# Designing a minibinder against a Gemmatimonadota SHSP domain

The target, an SHSP domain-containing protein from unclassified Gemmatimonadota: MAHGRPVGFVASPKWKPPTDIYETAGEFVLHMDIAGMRAEDFSVEFADGILTISGERTPRREGKRHYHAMEVQVGPFERRFRVPVPVNPSSIHASYEHGFLEVRLTKIPDRRSGPQSVKVT

The starting design, a 91-residue minibinder: SEIDIEELRKMLKKIGFSDKEIEEVIKGAREYPELMKKAIEIMKKYVEKMGEKEIPEIMKRTFKTMIFQVVEFPEEGTVEELKRSMERYLQ

Structure prediction before any mutation:
């Protein structure tokens, strides 16, 4: 893509964290499997109706490795989701427990827009 | 290239896409016709299943989320995941 790597740059391919998206009566909810990370290793941003989750998962093991299988995806990721319902941007709440990121947005009848920083707990 | 744009507009209006959103979807359908055709077919099957029944508001929003995932991130893997996710609603 136009924002791809410069010539000669070699980086880990972006991986695509498994993600469920659902609604309850009052909320729009995103549930993402990003196990093995710390909250400071990723960020959540909501702006102009777009929810963006990005970060990098790196192996924490030290030492030389001789892999017999290597299936756990690591490296940078970025996922973007358009939120299809008006939400209160100041109601956005994110939590990270048991390796799952959960982002909740409270629905409202009219739209308010603007960037919001999301605190992860 | 094989997508009927006027049929698509009518279907998107029925699903509740705004005029601005419809134009974004049509742009995506012109840029990535094979991927968008697959995604549109999933939505079309649901609309056909509903016939004259009103489409629940939650399903309207579900299709918006899924279609814009393809429009904004036009990858083959995205459409395959979309198809699996939607099978429960096509039963």
């Amino acid at each position: 893509m136009a924002h791809g790597r410069p010539v000669g740059f070699v980086a880990s391919p972006k991986w695509k964290p498994p993600t469920d998206i659902y609604e309850t009566a009052g909320e729009f909810v995103l549930h993402m499997d990003i196990a093995g990370m710390r909250a400071e290793d990723f960020s959540v941003e909501f702006a102009d109706g777009i929810l963006t989750i990005s970060g990098e998962r790196t192996p924490r093991r030290e030492g030389k490795r001789h892999y017999h299988a290597m299936e756990v995806q690591v490296g940078p990721f970025e996922r973007r989701f358009r939120v299809p319902v008006p939400v209160n941007p100041s109601s956005i709440h994110a939590s990270y427990e048991h390796g799952f990121l959960e982002v909740r947005l409270t629905k409202i009848p009219d739209r308010r827009s603007g960037p919001q920083s999301v605190k992860v707990t | 290239s094989e997508i009927d744009i006027e049929e698509l507009r009518k279907m998107l209006k029925k699903i509740g896409f705004s005029d601005k959103e419809i134009e974004e979807v049509i742009k995506g359908a012109r840029e990535y016709p094979e991927l968008m055709k697959k995604a549109i077919e999933i939505m079309k099957k649901y609309v056909e299943k509903m016939g004259e029944k009103e489409i629940p508001e939650i399903m309207k929003r579900t299709f918006k989320t899924m279609i814009f995932q393809v429009v904004e991130f036009p990858e083959e893997g995205t459409v395959e995941e979309l198809k699996r996710s939607m099978e429960r609603y096509l039963q």

The site includes the target's strand residues I21, E23, F28, I50 and E78 through R82, together with loop residues K16, P84, V85 and K107. It mixes hydrophobic side chains with charged ones, most of them basic. All structures and binding outcomes here are predictions, with no affinity measurements behind them.

The starting binder meets this surface mainly through helix 4. Its I58 and R61 lie against target E23, K64 against target P84, F68 and E72 against target R82, and Q69 against target R80 and F81. From outside that helix, binder E24 pairs with target R82, while binder T78 and E81 reach target K16.

All mutations are in the binder. Each design is made from, and compared with, the best one so far, called the reference.

## Helix 4 and its surroundings

Q: What happens when the starting design receives M50K in helix 3, T65I in helix 4 and F73Y in the following loop?

A: The combination is predicted to be strongly beneficial, and it becomes the reference. The binder shifts its pose. Where T65 only grazed the target, I65 rests against target I21, F28 and P84, a hydrophobic patch that plausibly suits a branched nonpolar side chain. F73 had no lasting contact, whereas Y73 lies against target K16 and R79 and hydrogen-bonds to the backbone of target E78. Binder position 50 makes no persistent contact in either form. Because the three mutations arrive together, this design cannot apportion the credit.

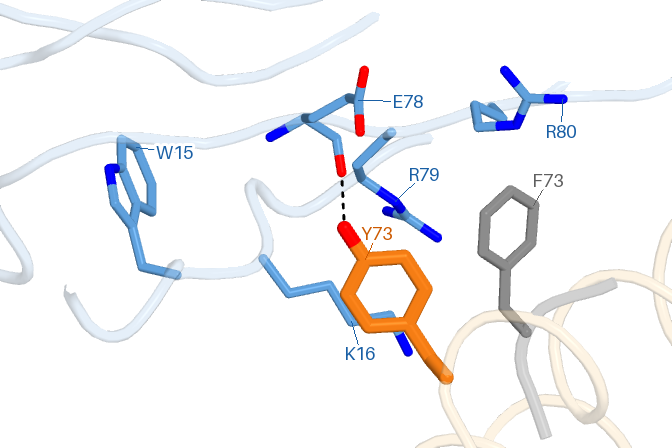
F73Y is shown near target K16, E78, R79 and R80, with the old side chain gray, the new one orange and target residues blue. Each close-up shows one of several predicted models, with close polar atoms joined by dashes; only those that persist from model to model count as bonds in the text.

Q: How does K64Q, in helix 4, affect binding?

A: It is predicted to stabilize the complex, and Q64 is carried forward. Both lysine and glutamine touch target P84, so the local contact changes little, although binder E21 gains a salt bridge to target R82. One possible reason for the gain is that glutamine removes a positive charge from a basic neighborhood while remaining polar.

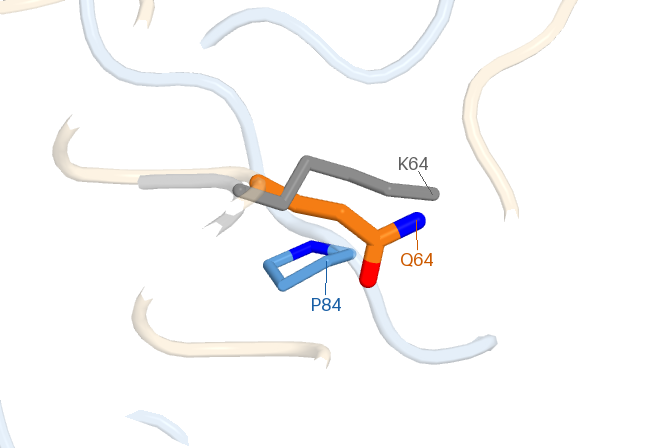
K64Q is shown beside target P84.

Q: What does F68D do, further along the same helix?

A: A large destabilization is predicted, so F68 stays. The phenylalanine leaned on target R82, and aspartate forms a salt bridge with that arginine instead. Binder E81 also pairs with target K16, but binder Q64 loses touch with target P84. The new charge pairs apparently cannot replace the broad nonpolar surface of the ring.

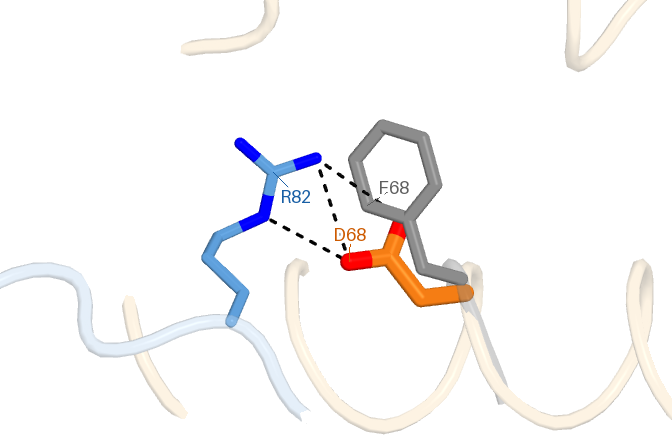
F68D is shown beside target R82.

Q: How does a design with E21M in helix 2, R61A in helix 4 and Y73H in the loop fare?

A: This set is predicted to be highly deleterious and is dropped. No reliable pose emerges, so the new contacts are unknown. In the reference, binder E21 pairs with target R82, binder R61 pairs with target E23 and covers P84 and V85, and binder Y73 bonds to the target backbone at E78. Neither methionine nor alanine can keep a salt bridge, but the damage cannot be assigned to any one mutation.

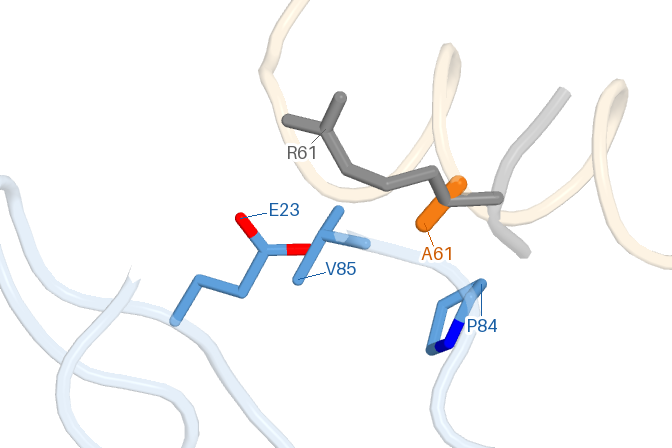
R61A is shown with target E23, P84 and V85.

## Helix 2 and the core of the helix 4 face

Q: What is the effect of G28D in helix 2?

A: The mutation is predicted to be beneficial, and this design becomes the reference. Neither glycine nor aspartate holds a contact with the target, yet the interface rearranges. Binder F68 reaches target I50, binder Y73 hydrogen-bonds to the backbone of target R80, and binder E81 pairs with target K16. Meanwhile binder E21 and E24 give up their salt bridges to target R82, and Y73 leaves target K16.

The effect seems indirect. Replacing glycine may steady the helix, or the added negative charge may complement the basic site, but the contacts do not settle the matter.

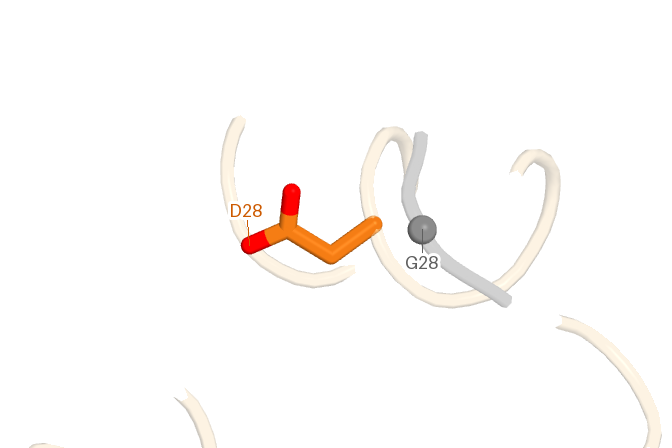
G28D is shown with the old binder laid onto the new pose and no target residue close enough to draw.

Q: What follows from exchanging one basic residue for another with R61K?

A: The exchange is predicted to destabilize the complex greatly, and R61 is retained. Like arginine, lysine forms a salt bridge with target E23, touches target P84 and V85, and sits near the like charge of target K107. Binder I58 loses its contact with target E23, while binder Y73 gains a bond to the backbone of target E78. These small differences hardly explain so large an effect. Arginine's flat guanidinium group may offer packing and hydrogen-bond geometry that lysine cannot match.

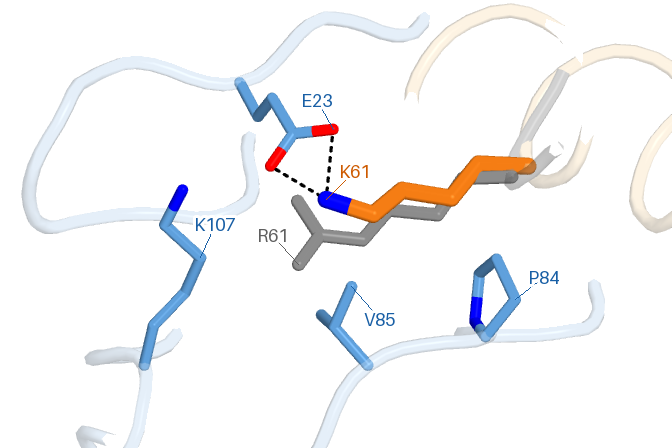
R61K is shown among target E23, P84, V85 and K107.

Q: How does Q64M compare with the reference?

A: Methionine is predicted to be deleterious here, so Q64 remains. In the current pose, glutamine touches both R82 and P84 of the target, and methionine keeps only P84. Binder Y73 adds a bond to the backbone of target E78. Since glutamine outperforms both lysine and methionine, this position appears to prefer a side chain that is polar but uncharged.

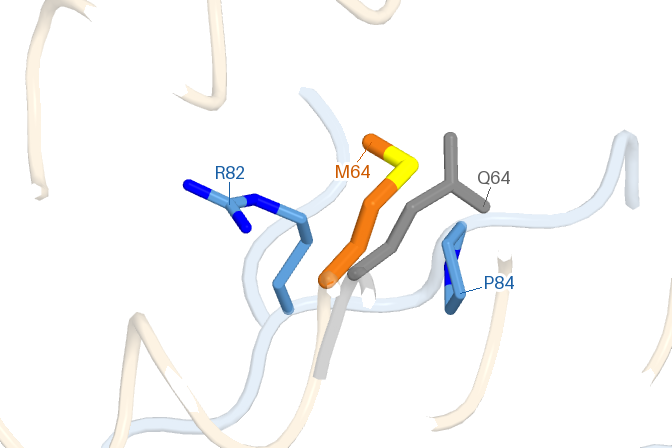
Q64M is shown with target R82 and P84.

Q: What if I65L, F68M and Y73L are introduced together?

A: The prediction is a severe destabilization, and none of the three is kept. The variant cannot be placed on the target with confidence. In the reference, I65 fits against target I21, F28 and P84, F68 spans target I50, R80, F81 and R82, and Y73 bonds to the backbone of target R80. The replacements are all hydrophobic, but they alter branching and remove two rings and a hydroxyl. Shape may therefore matter as well as hydrophobicity, though the individual effects are not separable.

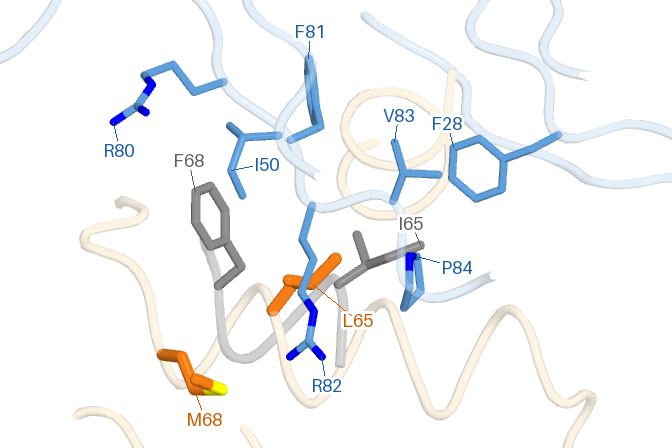
F68M and I65L are shown on the earlier design's pose, near target F28, I50, F81, R82 and P84.

## Helix 4 and the target's charged residues

Q: What does E72F do near the end of helix 4?

A: It is predicted to be strongly deleterious, leaving the reference unchanged. Binder E72 forms a salt bridge with target R80. Phenylalanine instead settles against target I50, R80 and F81, the very residues that binder F68 loses as the pose shifts. Binder E21 returns to target R82 and binder Y73 bonds to the backbone of target E78. The new ring seems to displace an existing one, sacrificing a charge pair for packing the binder already had.

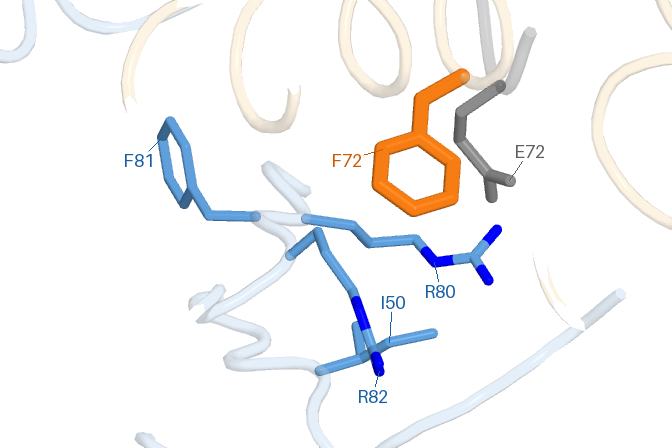
E72F is shown with target I50, R80, F81 and R82.

Q: What comes of combining Q64F, F68E and E72D?

A: Together they are predicted to destabilize the complex substantially, and the design is set aside. F64 holds none of the glutamine's contacts with target R82 and P84. E68 touches and pairs with target R82 but abandons target I50, R80 and F81. D72 preserves the salt bridge to target R80. Binder Y73 moves its backbone bond from target R80 to E78 and rests on target K16 and R79. The result echoes F68D, although the accompanying mutations may share the blame.

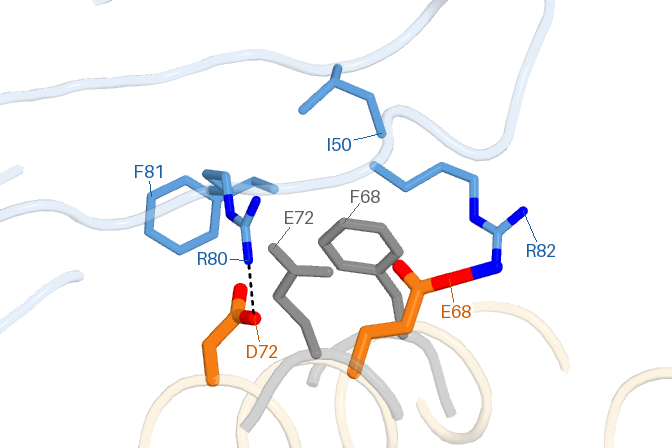
F68E and E72D are shown with target I50, R80, F81 and R82.

Q: What happens when R61E reverses the charge at binder position 61?

A: The reversal is predicted to be highly deleterious and is not adopted. No dependable pose is found. Arginine paired with target E23 while lying close to the positive target K107. Glutamate could in principle suit K107, but it would face a like charge at E23 and cover less of target P84 and V85. Taken with R61K, this suggests that the position needs arginine's shape as well as its charge.

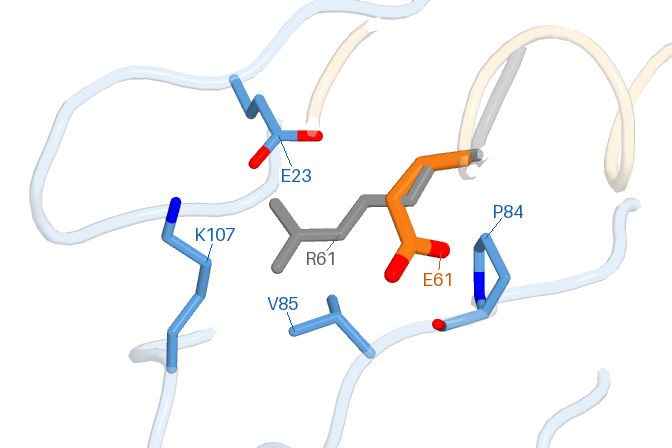
R61E is shown on the earlier design's pose, with target E23, P84, V85 and K107.

Q: How does the complex respond to Q69D?

A: Aspartate is predicted to destabilize it, so Q69 stays. Glutamine hydrogen-bonds to target R79 and to the backbone of target R80, and it lies against target F81. Aspartate makes a salt bridge with R79 but loses the backbone bond and the packing, while binder Y73 gains a bond to the backbone of target E78. Glutamine's longer reach and its amide, which both donates and accepts hydrogen bonds, probably suit this strand better.

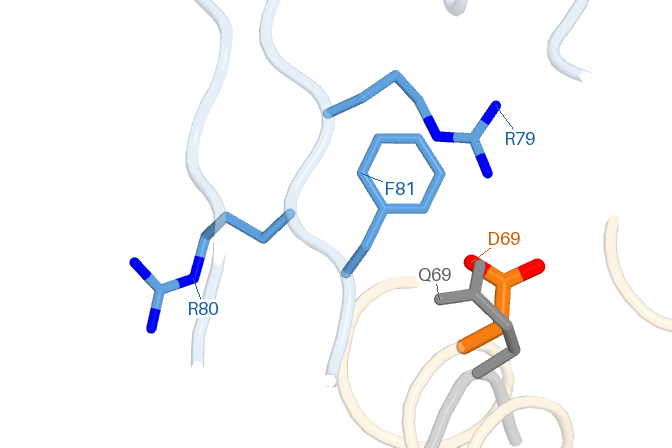
Q69D is shown with target R79, R80 and F81.

## Helix 4 across the target's strands

Q: What is the outcome of I65H?

A: A strongly deleterious effect is predicted, and I65 is kept. Histidine touches target F81 in place of isoleucine's partners, target I21, F28 and P84. Binder I58 also comes away from target E23, and binder Q64 from target P84, although Y73 gains the bond to the backbone of target E78. A flat, polar ring seems a poor fit for this hydrophobic patch, consistent with the slight contact that threonine made at the start.

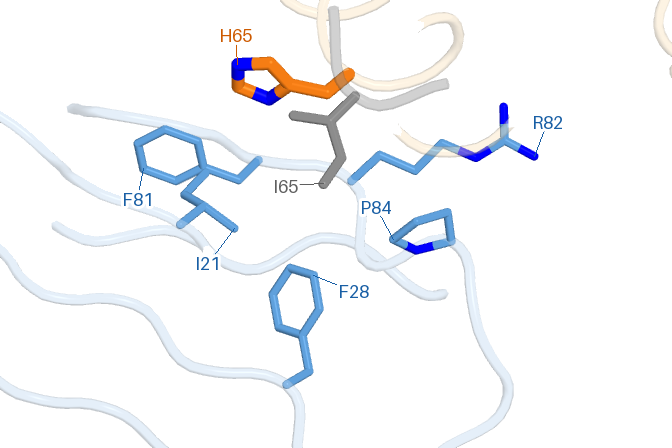
I65H is shown with target I21, F28, F81, R82 and P84.

Q: How do I58M, F68Y and Q69I perform as a group?

A: They are predicted to destabilize the complex severely, and all are discarded. The variant has no trustworthy pose. The original residues supply the contact of binder I58 with target E23, the packing of binder F68 around target I50 and F81, and the hydrogen bonds of binder Q69. Isoleucine's side chain cannot make those bonds, and tyrosine may bring a hydroxyl into nonpolar surroundings, but neither explanation is tested alone.

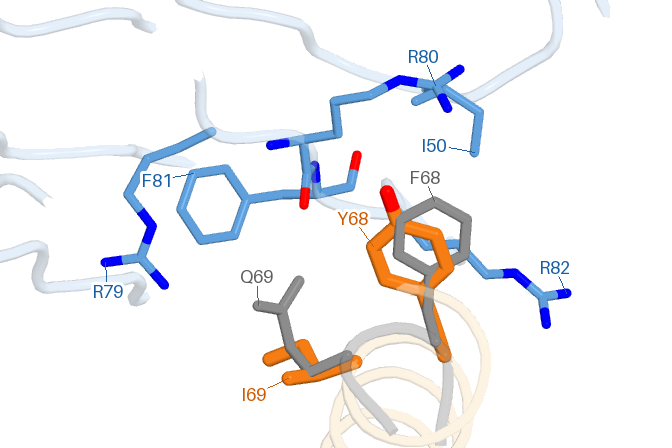
F68Y and Q69I are shown on the earlier design's pose, with target I50 and R79 through R82.

Q: What does the smaller side chain of E72T bring?

A: The change is predicted to be deleterious, so E72 remains. Threonine only brushes target R80, with which glutamate formed a salt bridge. The pose shifts, binder E21 pairs with target R82, and binder Y73 bonds to the backbone of target E78. Both threonine and phenylalanine remove the charge at position 72 and both fare worse, which suggests that pairing with R80 is useful.

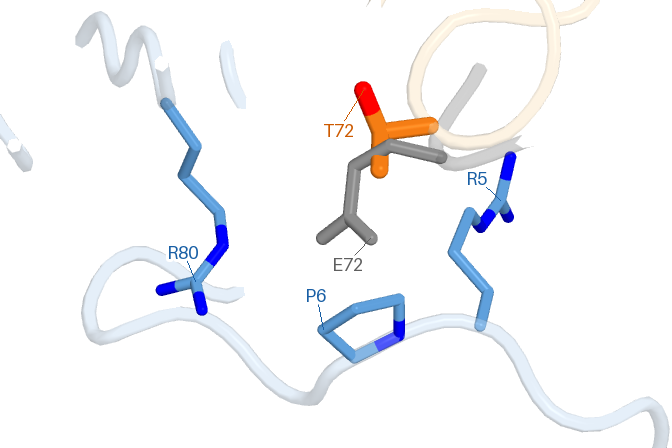
E72T is shown with target R5, P6 and R80.

Q: What results from I65K, F68Y and Y73F in one design?

A: The trio is predicted to be very deleterious, and the reference stands. Its placement on the target is too uncertain to read contacts from. Lysine would put a charge where binder I65 meets target I21, F28 and P84. The other mutations add a hydroxyl to the ring that packs near target I50 and remove one from the ring beside the backbone of target R80. Any of these could contribute.

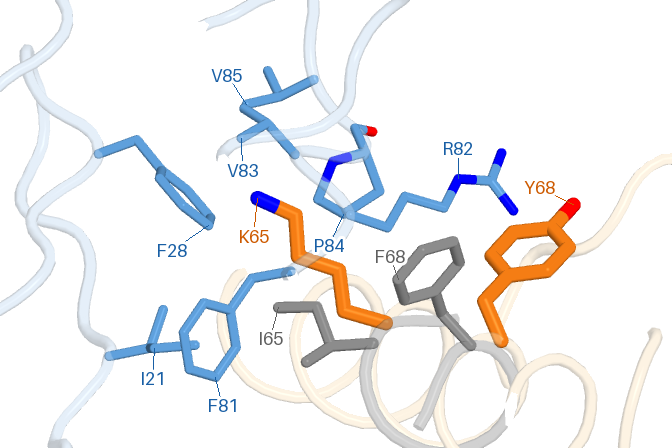
I65K and F68Y are shown on the earlier design's pose, near target I21, F28, F81, R82 and P84.

## The loop, helix 5 and helix 4

Q: What does Y73F do by itself?

A: On its own it is predicted to destabilize the complex, and Y73 is retained. Tyrosine hydrogen-bonds to the backbone of target R80, whereas phenylalanine merely skims target E78, R79 and R80. The two differ only by a hydroxyl, so that group probably anchors the loop to the strand. This supports a role for F73Y in the first design's predicted gain.

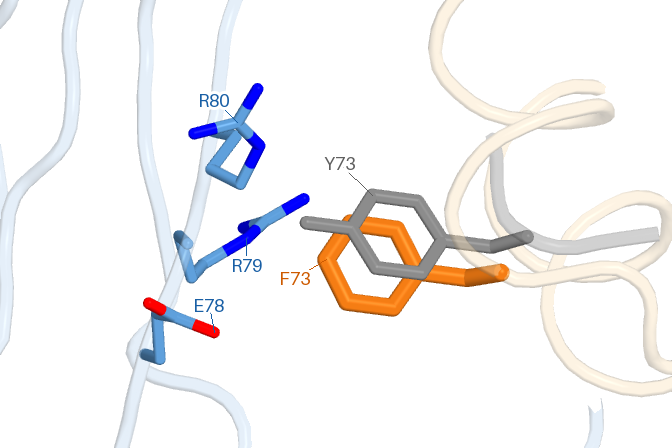
Y73F is shown with target E78, R79 and R80.

Q: What is the effect of E81Q in helix 5?

A: It is predicted to be neutral, and the reference keeps E81. Binder E81 touches target K16 and forms a salt bridge with it, while glutamine has no lasting target contact. The pair evidently adds little, perhaps because water competes well for charges at the edge of an interface.

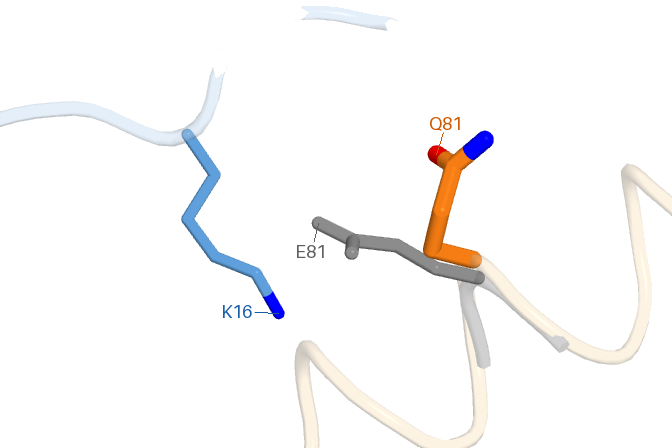
E81Q is shown beside target K16.

Q: How does a design carrying R61E, F68W and E72D fare?

A: A large destabilization is predicted, so the mutations are not carried forward. No convincing pose is obtained. The design replaces the arginine that pairs with target E23, enlarges the ring against target I50 and F81, and shortens the acid that reaches target R80. R61E alone has a similar outcome, so little can be concluded about W68 or D72.

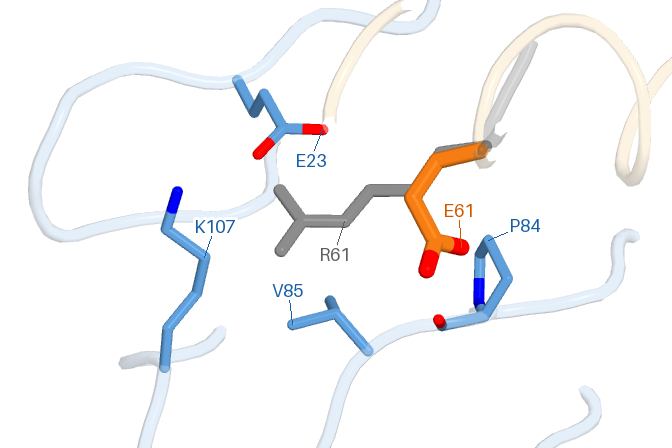
R61E is shown on the earlier design's pose, near target E23, P84, V85 and K107.

## The whole interface

The best design overall carries G28D, M50K, K64Q, T65I and F73Y. It is predicted to form a much more stable complex than the starting design, and its interface is modelled with confidence.

Its sequence: SEIDIEELRKMLKKIGFSDKEIEEVIKDAREYPELMKKAIEIMKKYVEKKGEKEIPEIMKRTFQIMIFQVVEYPEEGTVEELKRSMERYLQ

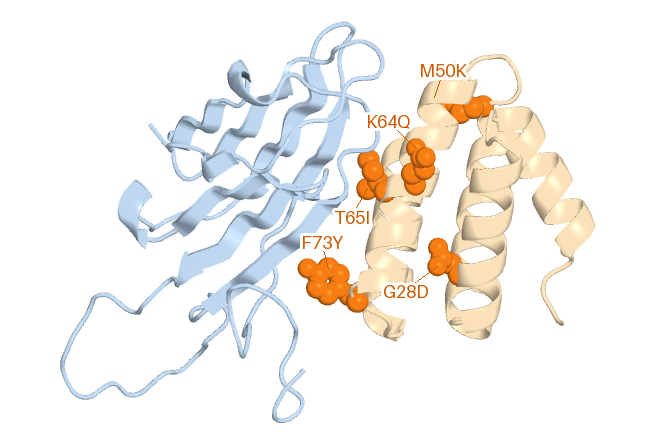
The whole final complex is shown with the target pale blue, the binder pale orange and the side chains that differ from the start as orange spheres.

The predictions favor a binder whose helix 4 combines fitted hydrophobic packing with well-placed polar groups. They favor isoleucine at binder position 65, against target I21, F28 and P84, and phenylalanine at 68, against target I50 and R80 through R82. Around these, they prefer arginine at 61 for target E23, uncharged polar glutamines at 64 and 69, glutamate at 72 for target R80, and tyrosine at 73 for the target backbone. Aspartate at binder position 28 appears to help indirectly, while the charge at binder 81 seems dispensable. Binder I58 and K50 are never tested alone.

The predictions disfavor histidine at 65, an acid at 68, lysine or glutamate at 61, and a competing ring at 72. They also warn against trading packing or a backbone hydrogen bond for a salt bridge, however inviting the target's arginines look.